The target was 3-oxo-tetronate 4-phosphate decarboxylase from Cognatishimia.

Target sequence: MSELSQTCEDIARIAKSMFDRGLTPGSTGNLSVKLSDGSFLITPSGSSMGSLEPSRISHLSPTLELLDGDPPTKEIPLHMAFYETRPSAKAVVHLHSTYATLLSMLPGIDPDNVLPPMTPYAIMLLGKVKLLPFFLPGDNGMGQSVRELNGEHAAVILANHGPVVSGRSLRKAAYAYEELEETAKLAVLARGLNPRLLTQCQVELIKRKYPVDK

Starting minibinder sequence: SRREDAEFAFERFLNRLERGLNGRDPRFSEEEFERRFERLRRFYENDGLEDLADELRRAFRRILRRFRR

All structures and effects described here are model predictions, untested by experiment.

The first variant was Phe8Asp, in the binder's first helix, where the phenylalanine packed against target Leu4 and Ser5. It underperformed the starting design in silico. Aspartate hydrogen-bonded to target Ser2 and Ser5 but left Leu4, and binder Arg2 lost its salt bridge to target Asp37. Polar bonds apparently did not compensate for the lost hydrophobic packing.

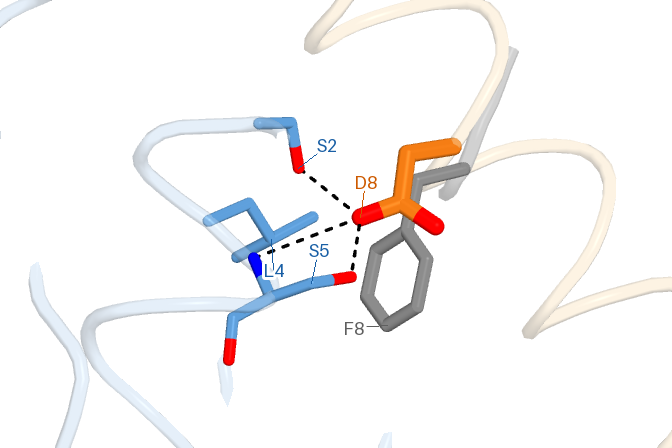
Phe8Asp near target Ser2, Leu4 and Ser5, with the old side chain gray, the new one orange and target residues blue. In every panel, a dashed line is a polar contact in that particular model; the discussion ignores those that don't recur across predictions.

Phe8His/Phe43Tyr altered the same position along with a second-helix ring that lay against target Asp37, Ser39, Pro62 and Leu67. Predicted binding was greatly reduced. No reliable bound arrangement emerged. Both rings became more polar, which may have been costly at these packed sites.

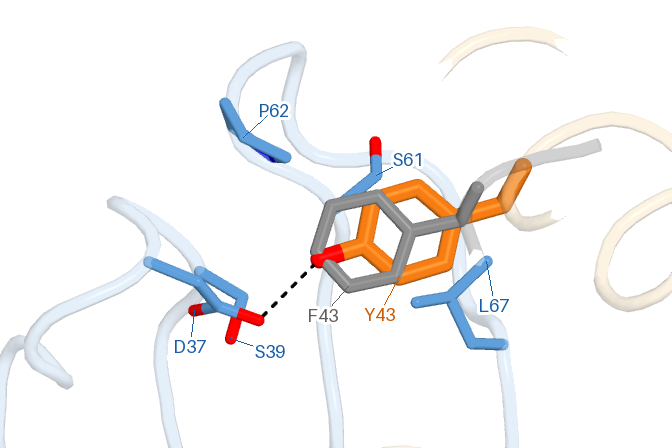
Phe43Tyr with target Asp37, Ser39, Ser61, Pro62 and Leu67.

Asp5Asn/Ala9Pro fell in the first helix. Asp5 hydrogen-bonded to target Ser2 and the backbone of Glu3 and Leu4, while Ala9 grazed Leu4 and Asp68. The variant underperformed badly in silico, and its placement was uncertain. Proline, which lacks a backbone amide hydrogen, may have disrupted the helix.

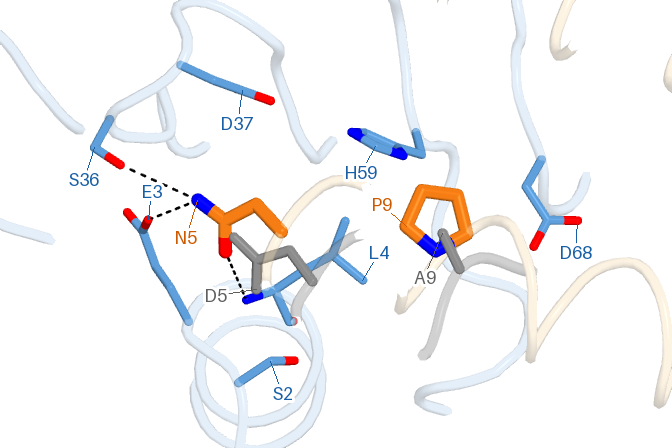
Asp5Asn/Ala9Pro among target residues including Ser2, Glu3, Leu4 and Asp68.

Arg36Thr/Phe43Ile replaced Phe43 and a second-helix arginine that rested on target Leu66 and hydrogen-bonded to the Gly69 backbone. Predicted binding fell sharply, leaving no dependable model of the complex. Both replacements were shorter and beta-branched, and perhaps could not reach the target.

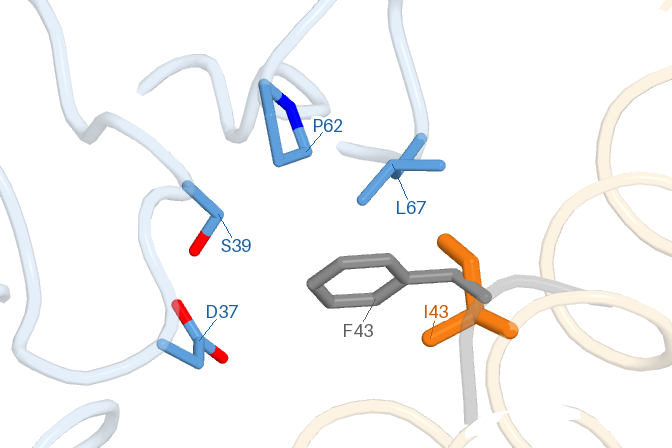
Phe43Ile, overlaid on the earlier pose, with target Asp37, Ser39, Pro62 and Leu67.

Arg12Trp/Arg16Ser removed two first-helix arginines. Arg12 hydrogen-bonded to the backbone of target Pro54 and Ser55 and formed a salt bridge with Asp68, while Arg16 paired with Asp68 and Asp70. In silico, this variant fared far worse than the start. It had no trustworthy pose, plausibly because the acidic target loop lost its positive partners.

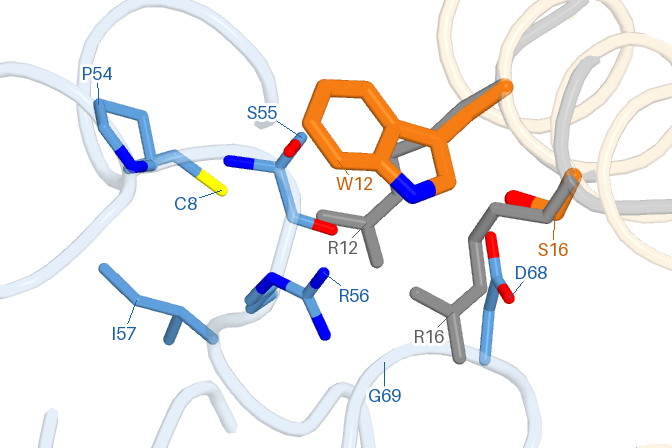
Arg12Trp/Arg16Ser, overlaid on the earlier pose, near target Pro54, Ser55, Arg56 and Asp68.

In Phe10Ala/Tyr44Phe, the original first-helix Phe10 had no steady target contact, and second-helix Tyr44 only brushed target Leu4, Asp37 and His59. Predicted binding was reduced. Neither new residue engaged the target, and binder Arg2 and Phe43 lost interactions with target Asp37, suggesting an indirect effect.

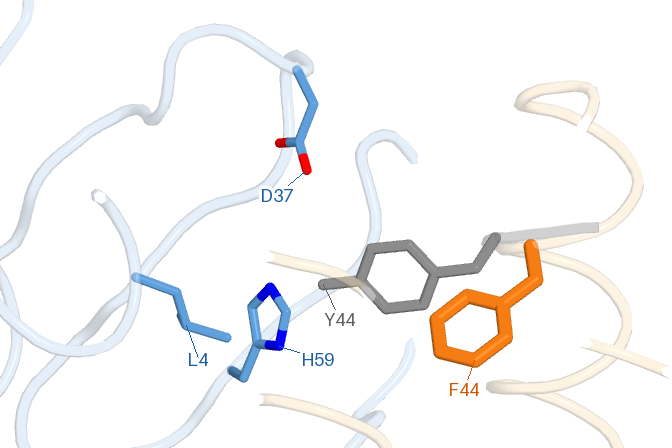
Tyr44Phe beside target Leu4, Asp37 and His59.

Arg36Met changed only the arginine that touched target Leu66 and Gly69. It outperformed the start by a wide margin in silico and became the current lead. Methionine gave up the hydrogen bond but packed along target Leu66, Leu67 and Asp68. A long, flexible, uncharged side chain probably suited this leucine-bearing stretch better than arginine did.

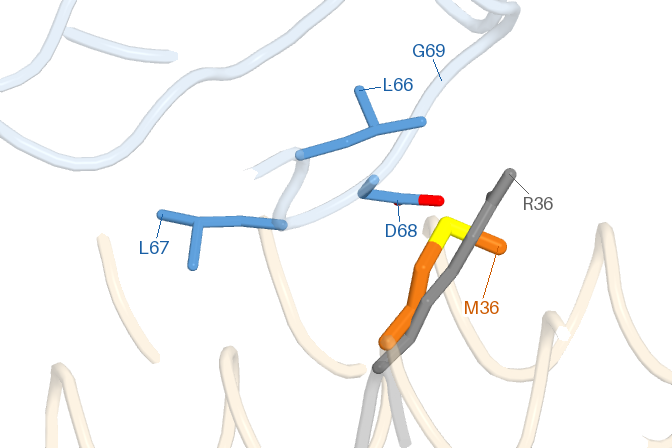
Arg36Met with target Leu66, Leu67, Asp68 and Gly69.

Asp5Asn/Phe28Tyr was built on that lead. Asp5 bonded to the start of the target chain but lay near the like charge of Glu3, while Phe28, in the binder's loop, made no lasting contact. Predicted binding improved, and both changes were kept. Asn5 retained the backbone bonds to target Glu3 and Leu4 without the repulsion, though the Ser2 bond and binder Arg2's salt bridge disappeared. Tyr28 packed against target Leu66 and Pro71 and hydrogen-bonded to the Gly69 backbone. Either change could explain the gain, which also pointed to proline as the problem in Asp5Asn/Ala9Pro.

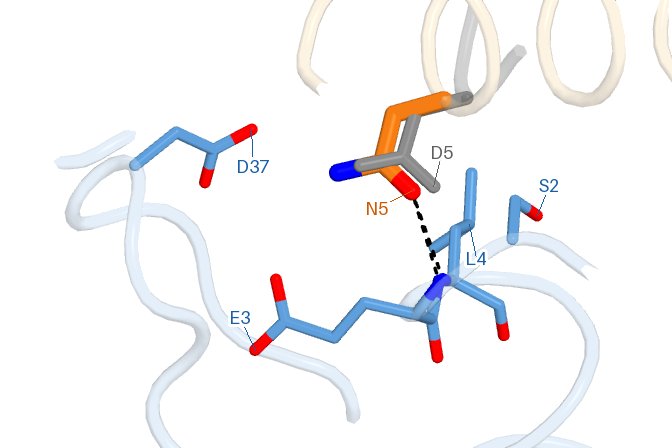
Asp5Asn near target Ser2, Glu3, Leu4 and Asp37.

Arg12Phe/Tyr44Ala removed the lightly touching Tyr44 and the arginine that now linked target Asp68 to the backbone of Pro54, Ser55 and Ile57. The variant fell far short of the current lead in silico. The binder adopted a different pose, with Phe12 against target Ser39, Ser61, Pro62 and Leu67, and Ala44 out of contact. Losing the arginine's polar network may have freed it to move.

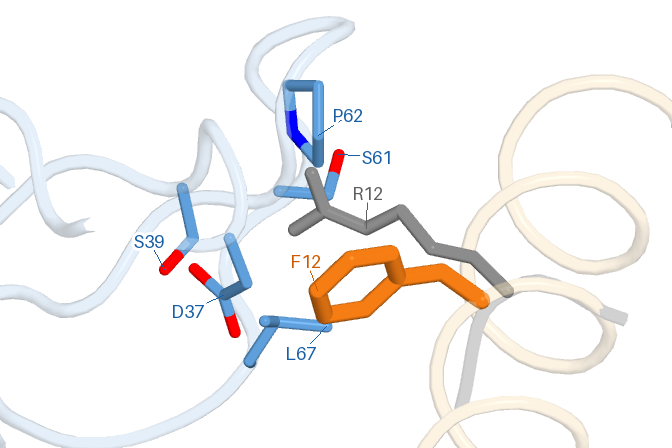
Arg12Phe, with the old binder overlaid on the new pose, near target Asp37, Ser39, Ser61, Pro62 and Leu67.

Arg12Asn/Asp25Asn neutralized that arginine and a loop aspartate paired with target Arg56. A large reduction in predicted binding followed. Asn12 still hydrogen-bonded to target Asp68 and the Ser55 backbone but no longer reached Pro54 or Ile57, and Asn25 had no steady partner. Neutral amides probably could not stand in for the salt bridges.

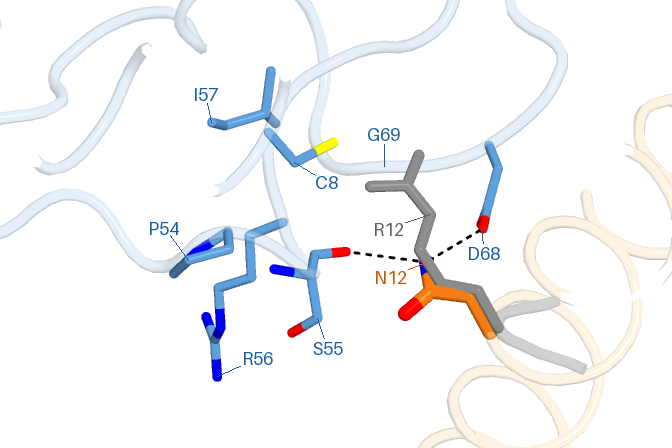
Arg12Asn with target Pro54, Ser55, Ile57 and Asp68.

Phe13Trp/Phe43Met changed a first-helix ring lying on target Asp68 and the ring beside target Pro62 and Leu67. It underperformed severely in silico, with no well-defined binding mode. Tryptophan may have been too bulky, or methionine a poor substitute for a flat ring.

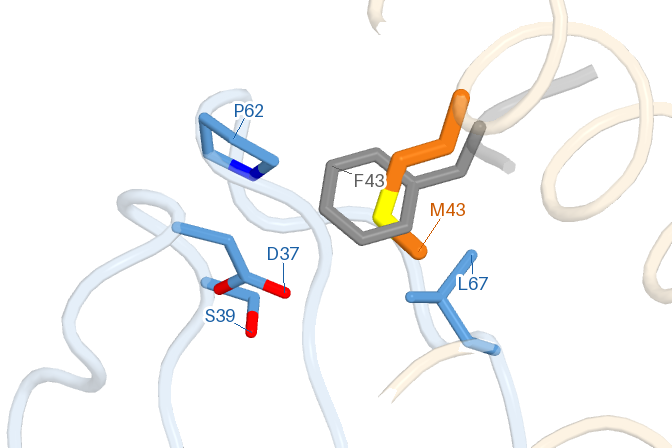
Phe43Met near target Asp37, Ser39, Pro62 and Leu67.

Arg27Gln/Asp47Leu involved a loop arginine that touched target Pro71 and paired with Asp70 but sat near the positive Arg56. Asp47, in the second helix, had no steady contact. This variant outperformed the current lead in silico and replaced it. Gln27 stayed on Pro71, and Leu47 grazed target Asp37. Relief of charge repulsion may have outweighed the lost salt bridges, including that between binder Arg16 and target Asp68, but the two changes were not tested separately.

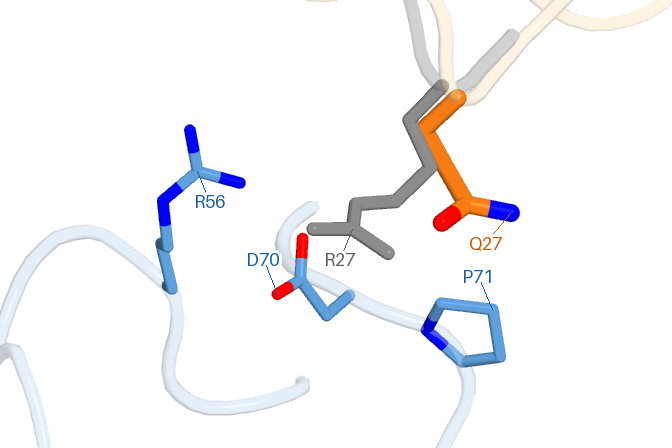
Arg27Gln with target Arg56, Asp70 and Pro71.

Phe10Ala/Glu11Gln altered two first-helix residues that did not engage the target. Predicted binding was essentially unchanged, and the lead was retained. The replacements also stayed clear of the interface, which probably explained the tolerance.

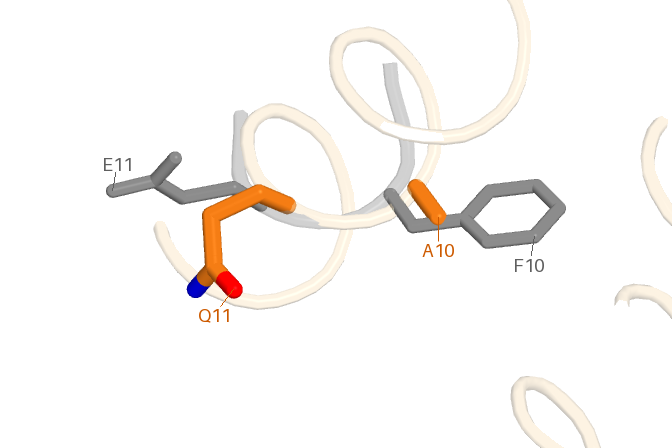
Phe10Ala/Glu11Gln, with no target residue close enough to be drawn.

Tyr44Phe alone removed the hydroxyl from the residue skimming target Leu4, Asp37 and His59. It performed about as well as the lead in silico and was not adopted. Phe44 made no steady contact, so the tyrosine's touch seemed dispensable here. The contacts did not settle why its pairing with Phe10Ala had hurt the starting design.

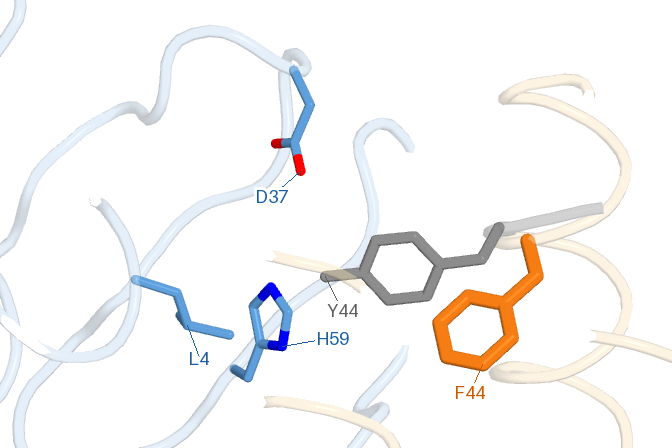
Tyr44Phe with target Leu4, Asp37 and His59.

Asn5Tyr/Arg12Lys replaced the residues bonded to the target backbone at Glu3 and Leu4 and at Pro54, Ser55 and Ile57. Predicted binding dropped steeply, and the binder could not be placed with confidence. Lysine kept the charge but lacked arginine's broad hydrogen-bonding group, while tyrosine may have crowded its site.

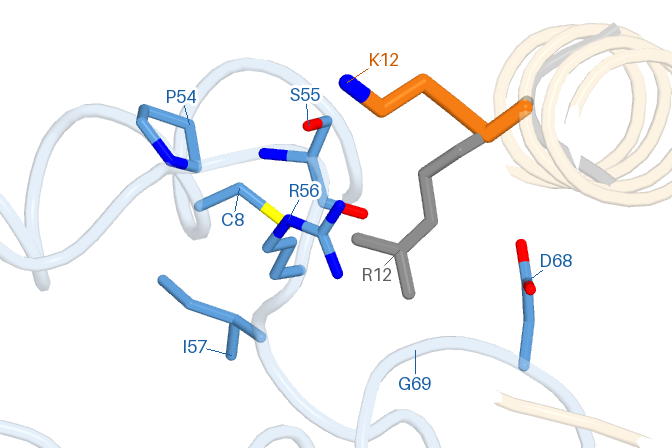
Arg12Lys, overlaid on the earlier pose, near target Pro54, Ser55, Ile57 and Asp68.

Arg39Gln changed a second-helix residue that packed on target Glu65 and hydrogen-bonded to the Leu66 backbone. It left predicted binding about the same, so the lead stood. Glutamine kept the packing without the hydrogen bond, suggesting that the bond contributed little.

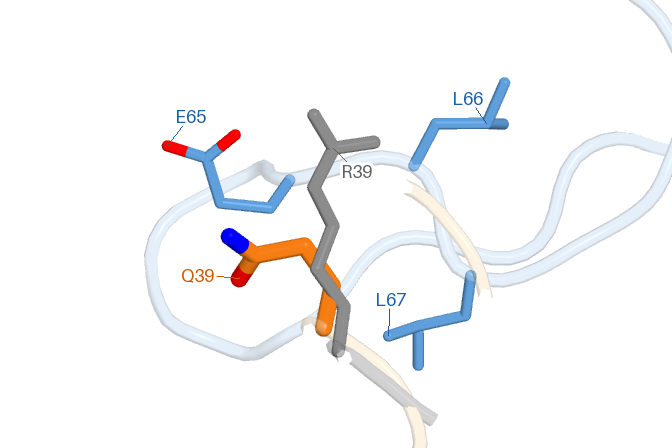
Arg39Gln beside target Glu65, Leu66 and Leu67.

The best design overall carried Asp5Asn/Arg27Gln/Phe28Tyr/Arg36Met/Asp47Leu. It far outperformed the start in silico and had a confidently predicted interface.

Final sequence: SRRENAEFAFERFLNRLERGLNGRDPQYSEEEFERMFERLRRFYENLGLEDLADELRRAFRRILRRFRR

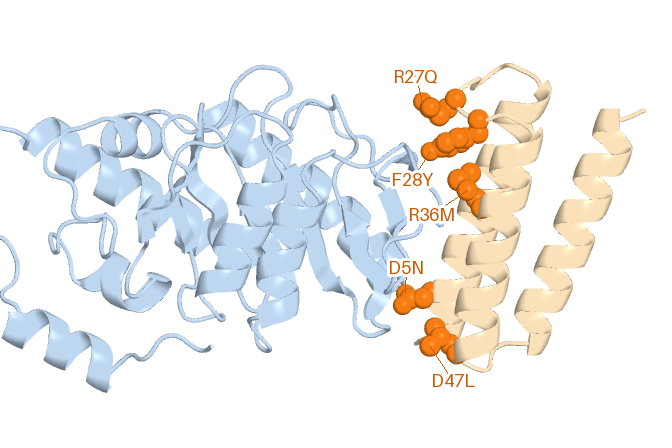
The final complex, with the target pale blue, the binder pale orange and the changed side chains as orange spheres.

The predictions favored a binder that combined hydrophobic packing with well-placed charges. Methionine at binder position 36, against target Leu66, gave the clearest single gain, and Phe8 was preferred to aspartate against target Leu4. Phe43 covered target Pro62 and Leu67, while Arg12 joined target Asp68 to the backbone around Ser55. Every variant replacing Phe43 or Arg12 did much worse, though each also carried a second change. On similarly paired evidence, the models favored keeping Phe13 on target Asp68, Arg16 opposite Asp70 and Asp25 opposite Arg56. They also favored neutral amides at binder positions 5 and 27, Tyr28 against target Leu66 and Pro71, and Leu47 near Asp37.

Binder positions 10, 11, 39 and 44 tolerated the changes tried on the final lead. The predictions argued against proline within the first helix, polar or shorter replacements for the packing rings, and stripping the salt bridges made by Arg12, Arg16 and Asp25.